# Reading an antibody interface on Plasmodium falciparum thioredoxin 2

The target is the thioredoxin domain of this protein: LRMFKKVPRLQQNGSNIINGVNMKNTVIVLYFFAKWCQACTMQSTEMDKLQKYYGKRIYLLKVDLDKNESLARKFSVKSLPTIILLKNKTMLARKDHFVSSNDLIALIKKHL

The starting antibody Fv: VH: QVQLQESGPGLVKPSETLSLTCTVSGFSGEPLVIHWVRQAPGKGLEWLGVIDDEGDTSYNTPFTSRLTISVDTSKNQFSLKLSSVTAADTAVYYCARQFFGRFEHWGQGTLVTVSS VL: EIVLTQSPDFQSVTPKEKVTITCRASQSVGAYLHWYQQKPDQSPKLLIKHASVLVSGIPSRFSGSGSGTDFTLTINSLEAEDAATYYCQQGHSLPWTFGQGTKLEIK

Computed backbone of the complex, before any changes:
């Protein structure tokens, strides 16, 4: 399995601040989904639980594959759901299948 | 943007091996899953086989004894070899890149004629 | 192997009219059913992905529907440039397969 050595760029406006949130040292959670993805209904519920648990301590970015195919290709997304954890342009973890909120909570805790 | 280009001889004699190359460009180093599809003149599309990003192949049942698909990752070149050809193998041959079960990008196709 | 059967094989159509092409799969393909347009001497062009998602740059007169085994491609107001052969393709199970094609001509 080939991994990128360098995290692809996210949308940004020339700063570490997006929607009033400073992204420096913030765990960013990329969640790739599509409306035709059956497992994504369950995954979206788990992502809502994750967001409620961590609040402002994480930034959850829900990425619709059909509207963001270029970004999906840059992250080598080959299956859905795919969840990628980033911090300071470093990939912390990648899950290419369904993953529970409890497992994500534990995984993110290691990097806060 | 991803581009695919087929190349190879346009004329092949019966009983010989048809050999084609698909060169892929315009991608950012992401893994590629490449399929081969052919179309006899005036006929429909026929799926031949696939090579995935780990080099594993799968071939359509009628072709399992004659077809070899391979990749040279250093050149981003994918090869198709079809042995023991007959006139029934005359077709336009396409390579196509898949994304989530569909063919996002197609080469322009190359006609191979099998004739004595 | 999943067989895709299109209907009709051929249709001659007056401009501006609605065209419907069906594709029936011999077993469920979920949403992994895609539609292509092919004009003479050209490669196939993806129109609709995953049964109903219109590909960027394709005119909105094209739409798709269905799931499982029964799928429909619709052209709501046929243009002269839509004369082509249309194929459905399943990407659910190997070997991947295509329908036999539907040729549309303009009256």
């Amino acid at each position: 399995l080939r991994m990128f050595k360098k995290v692809p760029r996210l949308q940004q406006n020339g700063s570490n601040i997006i929607n009033g949130v400073n992204m420096k040292n913030t765990v960013i959670v990329l969640y790739f989904f599509a409306k035709w993805c059956q497992a994504c209904t369950m995954q979206s519920t788990e992502m809502d639980k994750l967001q409620k648990y961590y609040g402002k301590r994480i930034y959850l970015l829900k990425v619709d594959l059909d509207k963001n195919e270029s970004l999906a290709r840059k992250f080598s997304v080959k299956s859905l759901p795919t969840i990628i954890l980033l911090k300071n342009k470093t990939m912390l973890a990648r899950k290419d299948h369904f993953v529970s909120s409890n497992d994500l909570i534990a995984l993110i805790k290691k990097h806060l | 943007q991803v581009q695919l280009q087929e190349s190879g001889p346009g004329l092949v004699k019966p009983s010989e091996t048809l050999s084609l190359t698909c060169t892929v460009s315009g991608f950012s180093g992401e893994p590629l899953v490449i399929h081969w599809v052919r179309q006899a003149p005036g006929k429909g599309l026929e799926w031949l086989g696939v090579i995935d990003d780990e080099g594993d192949t799968s071939y359509n049942t009628p072709f399992t004894s004659r077809l070899t698909i391979s990749v040279d990752t250093s050149k981003n070149q994918f090869s198709l070899k079809l042995s023991s050809v007959t006139a029934a193998d005359t077709a336009v041959y396409y390579c196509a890149r898949q994304f989530f079960g569909r063919f996002e990008h197609w080469g322009q196709g190359t006609l191979v004629t099998v004739s004595s | 192997e999943i067989v895709l059967t299109q209907s009709p094989d051929f249709q001659s159509v007056t401009p501006k009219e609605k065209v419907t092409i069906t594709c029936r799969a011999s077993q469920s393909v979920g949403a992994y059913l895609h539609w292509y347009q092919q004009k003479p001497d050209q490669s196939p062009k993806l129109l609709i992905k995953h049964a109903s998602v219109l590909v960027s740059g394709i005119p909105s007169r094209f739409s798709g529907s269905g799931s499982g085994t029964d799928f429909t491609l619709t052209i709501n107001s046929l243009e002269a440039e839509d004369a082509a052969t249309y194929y459905c393709q399943q990407g659910h199970s190997l070997p991947w397969t295509f329908g036999q094609g539907t040729k549309l001509e303009i009256k």

The site combines helical residues (L65, D66, E69 and A72 to K74) with loop residues (K35, W36 and S76 to L80). Target residues carry no prefix, while H: and L: mark the antibody's heavy and light chains, each numbered sequentially. Every structure and outcome here is predicted by computation, with nothing measured at the bench.

Each design makes swaps in the parent sequence, meaning the best one so far.

## CDR-H3 and its neighbors along the helix

The first design, H:E104T + L:K49N + L:H50L, is predicted to be severely damaging. It removes an acid uncomfortably close to E69, but also the lysine that forms salt bridges with D66 and E69 and the histidine resting on W36. No reliable complex emerges, and the blame cannot be divided.

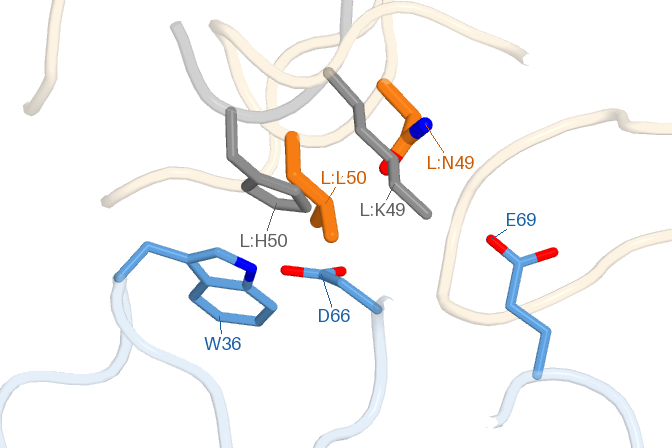
L:K49N and L:H50L near W36, D66 and E69, with old side chains gray, new ones orange and target residues blue. The close-ups each come from a single predicted structure, whose polar contacts are dashed; the text counts only contacts that most of the models share.

The calculation disfavors H:Q98A + H:R102Y + L:V53T. H:98 has no stable contact and L:53 only grazes the target, before and after. H:Y102 replaces a salt bridge to E69 with a hydrogen bond, and L:K49 loses its bridge to D66. Poorer pairing with these acids may outweigh the contacts gained elsewhere.

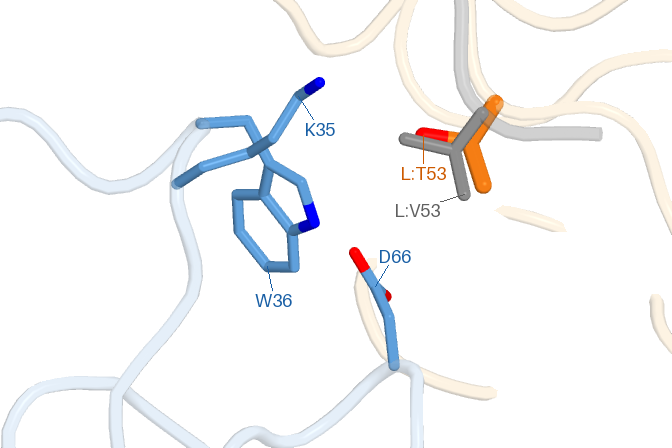
L:V53T beside target K35, W36 and D66.

H:P31L + H:F99Y is predicted to be damaging. The leucine reaches F4 and K78, where proline only brushes S76. The tyrosine hydrogen-bonds to the V77 backbone but gives up phenylalanine's packing against L65, E69 and R73. The antibody also shifts, and H:D53 loses its salt bridge to K78.

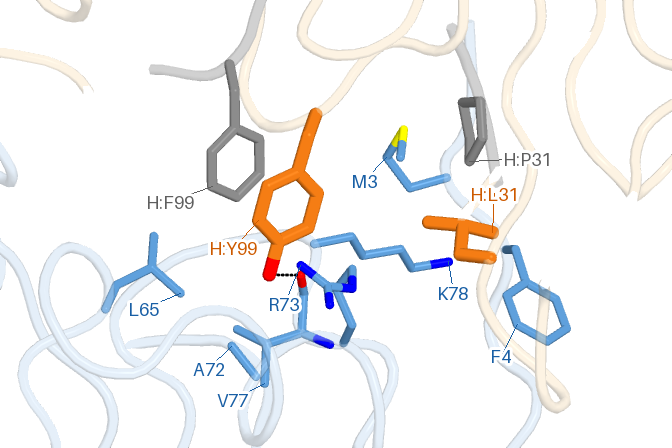
H:P31L and H:F99Y with target residues including F4, R73, V77 and K78.

Alone, H:F99Y is predicted to be tolerated, with no real change, and is not kept. Its hydroxyl finds the V77 backbone while its ring keeps only the R73 contact, apparently an even trade. That implicates H:P31L in the preceding loss.

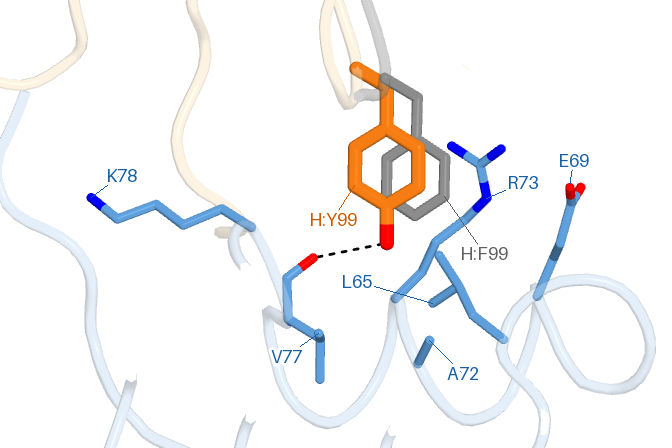
H:F99Y among target L65, E69, R73 and V77.

H:D53T + H:R102Y + H:E104A is strongly disfavored by the calculation. The charges that pair H:53 with K78 and H:102 with E69 disappear together, which plausibly costs more than relieving repulsion at H:104 returns. The modelled complex is too uncertain to confirm this.

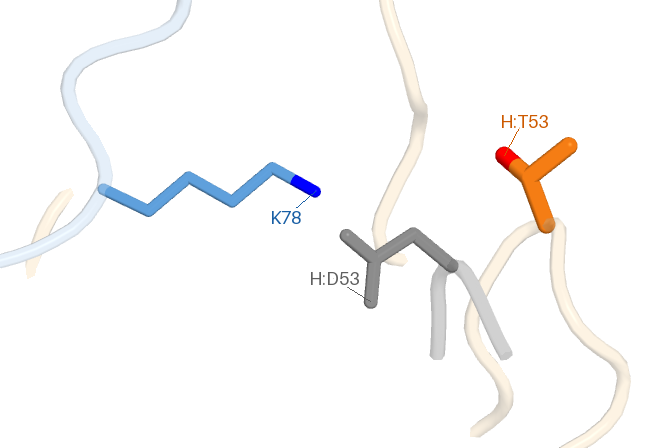
H:D53T beside target K78.

For H:P31E + H:R102Y + H:E104D the prediction is neutral, so the parent sequence stands. H:E31 bonds to S76 and K78, and the shorter acid at H:104 pairs with R73 instead of crowding E69. Against that, H:Y102 offers E69 only a hydrogen bond, and the bridges from H:D53 to K78 and L:K49 to D66 are lost.

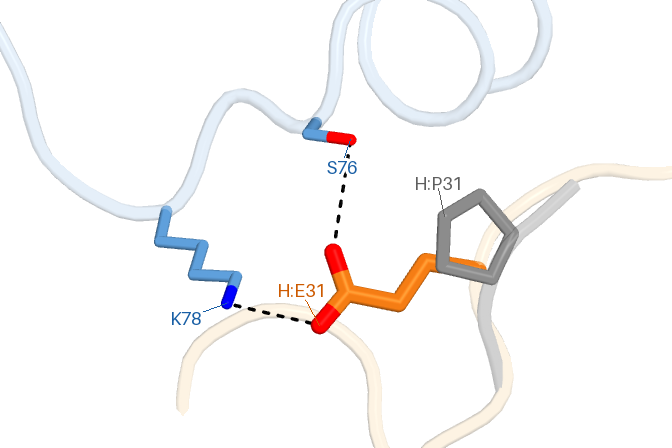
H:P31E with target S76 and K78, the old binder overlaid on the new pose.

## CDR-L2 at W36

L:H50W + L:V53N is predicted to be highly damaging. In the parent sequence, the histidine lies against W36 and the valine skims K35, W36 and D66. A bulky indole may not fit there, though no dependable structure shows what either swap does.

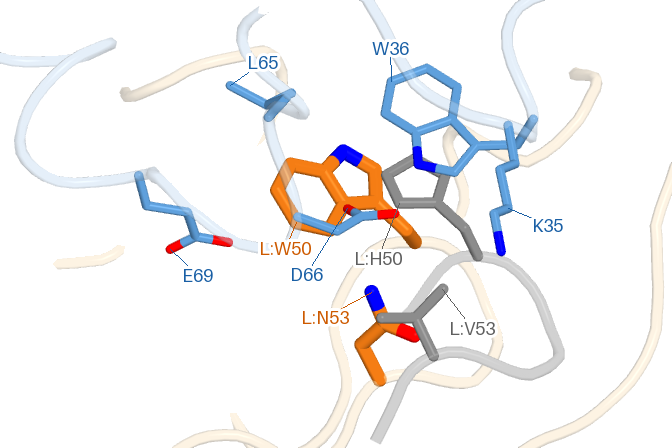
L:H50W and L:V53N near target K35, W36 and D66.

## Rings and charges around E69 and R73

H:F99Y + H:R102K is predicted to be tolerated, bringing no gain, and is set aside. Lysine preserves arginine's salt bridge to E69, while the tyrosine leans on V77 and bonds to its backbone. Either positive side chain seems to serve at H:102.

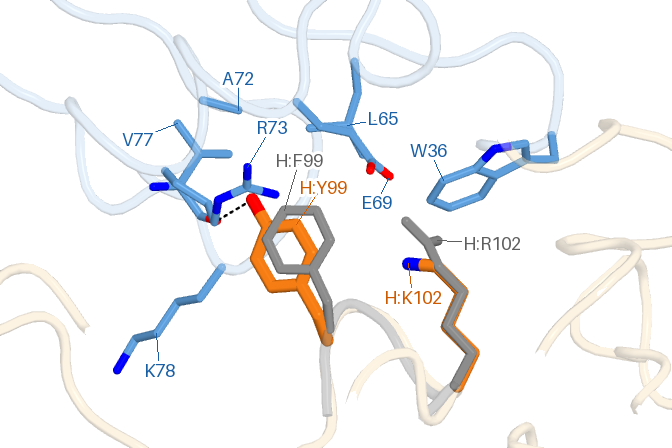
H:F99Y and H:R102K with target residues including E69, R73 and V77.

The design H:D53E + H:F99W is disfavored by the calculation. Both swaps enlarge a contacting residue: the acid paired with K78, and the ring against L65, E69 and R73. Size may be the trouble, but the new contacts cannot be placed with confidence.

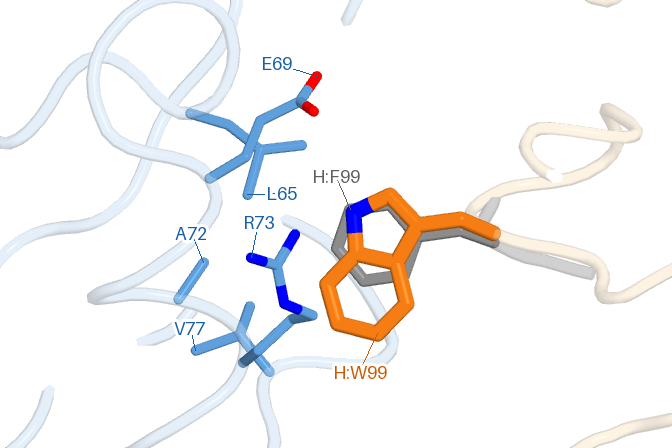
H:F99W among target L65, E69, A72, R73 and V77.

H:P31L + H:F99Y + H:E104D is predicted to be advantageous and becomes the parent sequence. In a shifted pose, H:L31 lightly touches V7 and K78, H:Y99 rests on R73 and bonds to the V77 backbone, and H:D104 bridges to R73. The first two swaps are damaging as a pair, so the aspartate makes the difference in this background, probably by exchanging repulsion from E69 for attraction to R73.

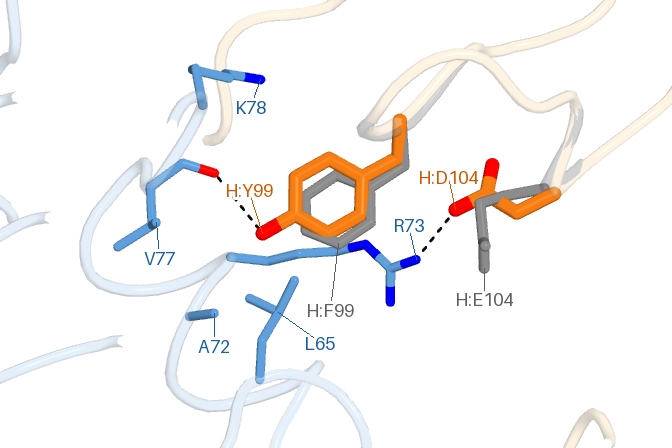
H:F99Y and H:E104D near target R73 and V77, the old binder overlaid on the new pose.

The calculation strongly disfavors H:D104Q + L:W96N, and no trustworthy pose remains. Neutral glutamine cannot keep the salt bridge to R73. L:W96 has no lasting target contact but may support the heavy-chain loops, so either swap could be responsible.

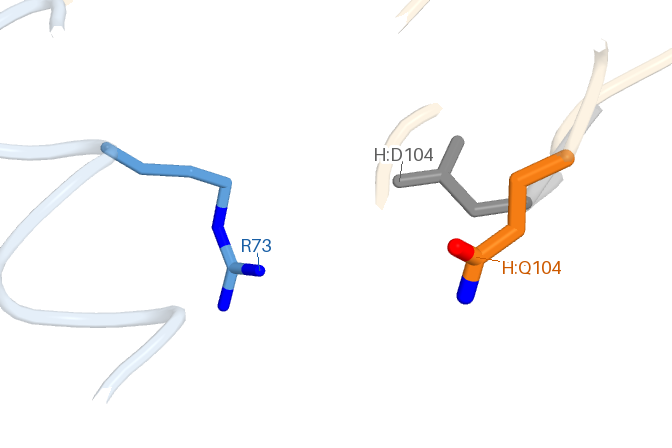
H:D104Q beside target R73.

H:R102K + L:L94D is favored by the calculation, and both swaps are carried forward. In this parent sequence, H:R102 pairs with E69 but also sits near the positive R73; lysine keeps the pairing without that repulsion. This is a plausible explanation, although the pose shifts, L:K49 loses its D66 bridge, and L:D94 could contribute without any steady contact.

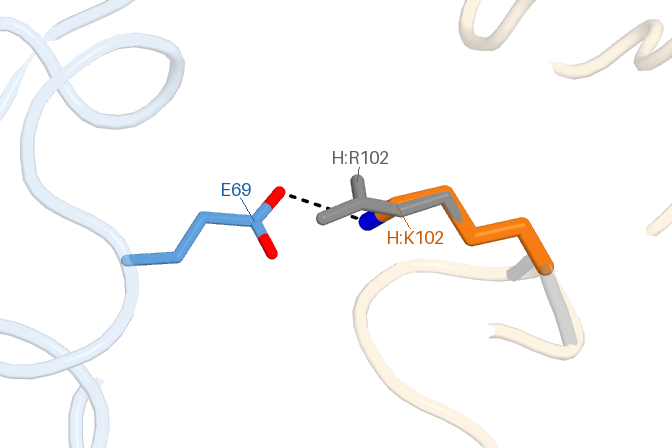
H:R102K with target E69, the old binder overlaid on the new pose.

## The W36 and K78 loops

By itself, L:H50L is predicted to be severely damaging. The histidine's ring against W36 is gone, and the antibody no longer settles convincingly. Since the design with tryptophan here also fares badly, a compact, polar ring may be what fits.

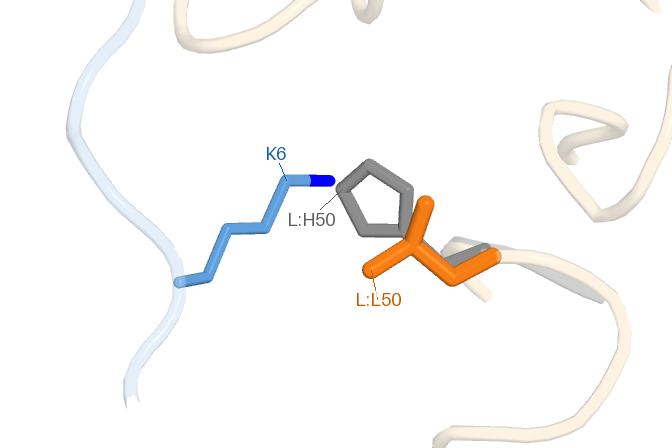
L:H50L with target K6, the old binder overlaid on the new pose.

H:Q98E is slightly favored by the calculation and joins the parent sequence. Neither side chain holds a target contact, so any effect appears indirect. H:E54 gains a salt bridge to K78, which may account for the small benefit.

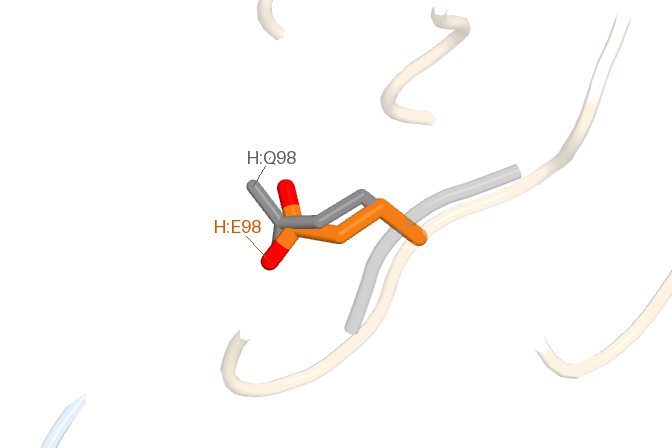
H:Q98E, with no target residue close enough to draw.

The swap H:F100K is predicted to be very damaging. Phenylalanine nestles among W36, L65 and the stretch from V77 to L80, whereas lysine yields no credible complex. Losing the ring and putting a charge in this largely nonpolar pocket is the likely cost.

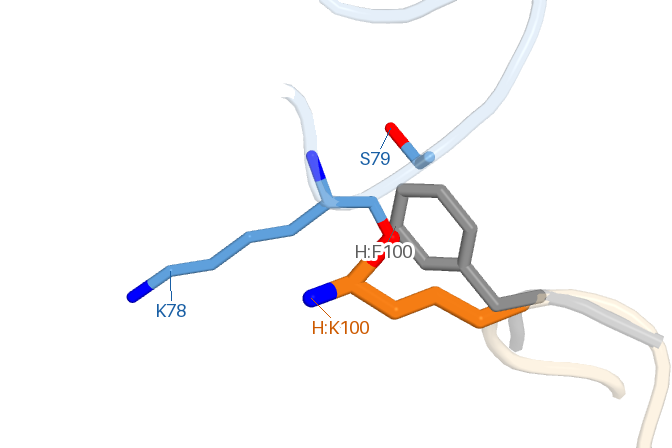
H:F100K with target K78 and S79, the old binder overlaid on the new pose.

## The aromatic center and its rim

The calculation disfavors H:L31M + H:R97D + H:K102H. H:D97 turns a repulsion from R73 into a salt bridge, yet the mostly neutral histidine scarcely reaches E69, and methionine keeps K78 while losing S76. L:A31 and L:Y32 also come away from W36. The new charge pair apparently cannot cover these losses.

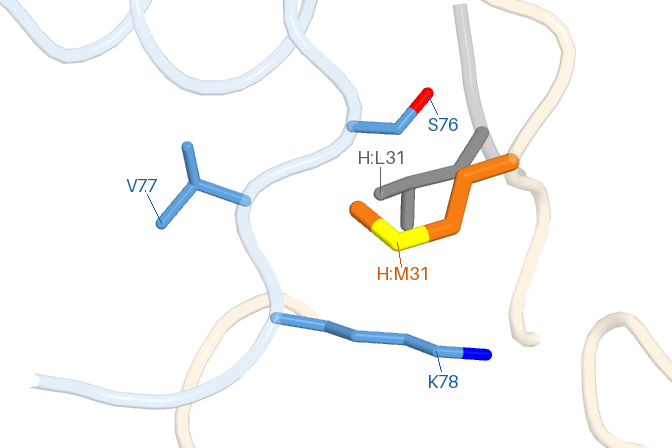
H:L31M beside target S76, V77 and K78.

The reversion H:Y99F is predicted to be damaging. Both rings lie against L65, E69, A72 and R73, but only tyrosine bonds to the V77 backbone. The hydroxyl, neutral in the starting sequence, seems to pay off once it comes at no cost in packing.

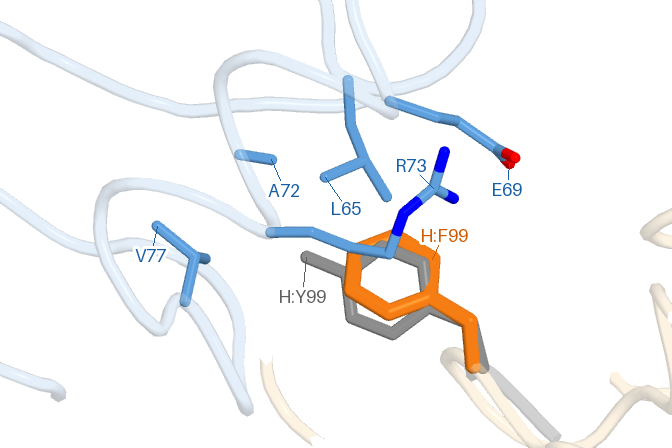
H:Y99F among target L65, E69, A72, R73 and V77.

H:F100M + L:A31Q + L:K49R is heavily disfavored by the calculation. Methionine stays in the pocket, but both it and H:Y99 lose touch with L65. L:Q31 still meets W36, while L:R49 bridges to D66 instead of E69. Looser packing and the lost E69 pairing are both suspects.

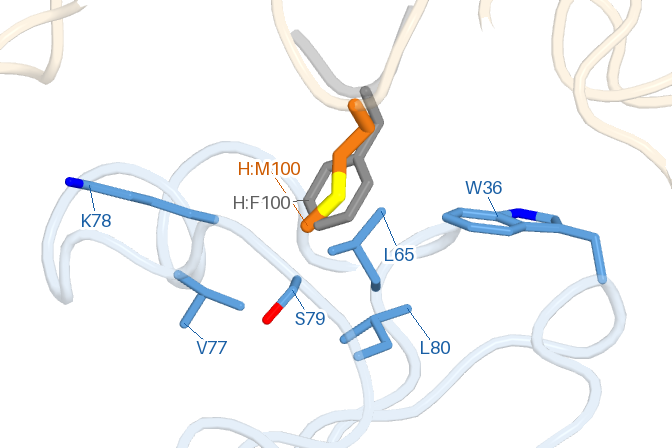
H:F100M among target W36, L65 and V77 to L80.

## The interface as a whole

The best design, strongly favored over the start by the calculation, carries H:P31L + H:Q98E + H:F99Y + H:R102K + H:E104D + L:L94D and has a confidently predicted interface.

Its sequence: VH: QVQLQESGPGLVKPSETLSLTCTVSGFSGELLVIHWVRQAPGKGLEWLGVIDDEGDTSYNTPFTSRLTISVDTSKNQFSLKLSSVTAADTAVYYCAREYFGKFDHWGQGTLVTVSS VL: EIVLTQSPDFQSVTPKEKVTITCRASQSVGAYLHWYQQKPDQSPKLLIKHASVLVSGIPSRFSGSGSGTDFTLTINSLEAEDAATYYCQQGHSDPWTFGQGTKLEIK

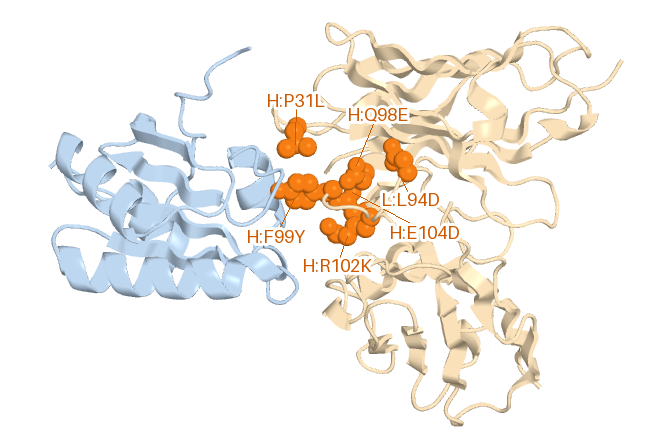
The final complex, with the target pale blue, the binder pale orange and side chains that differ from the start as orange spheres.

The predictions favor an aromatic center on this target: phenylalanine at H:100 between W36, L65 and the V77 to L80 loop, tyrosine at H:99 lying on the helix and bonding to the V77 backbone, and histidine at L:50 against W36.

Around that center they favor complementary charges: lysines at H:102 and L:49 for E69, a short acid at H:104 for R73, and acids at H:53 and H:54 for K78. Most of these preferences rest on modelled contacts and combined swaps, so they are less certain individually.

The clearest things to avoid are lysine at H:100 and leucine at L:50. Designs that put tryptophan at H:99 or L:50, or strip several salt bridges without replacing them, are also disfavored. A neutral swap, however, can be worth revisiting once its neighbors change.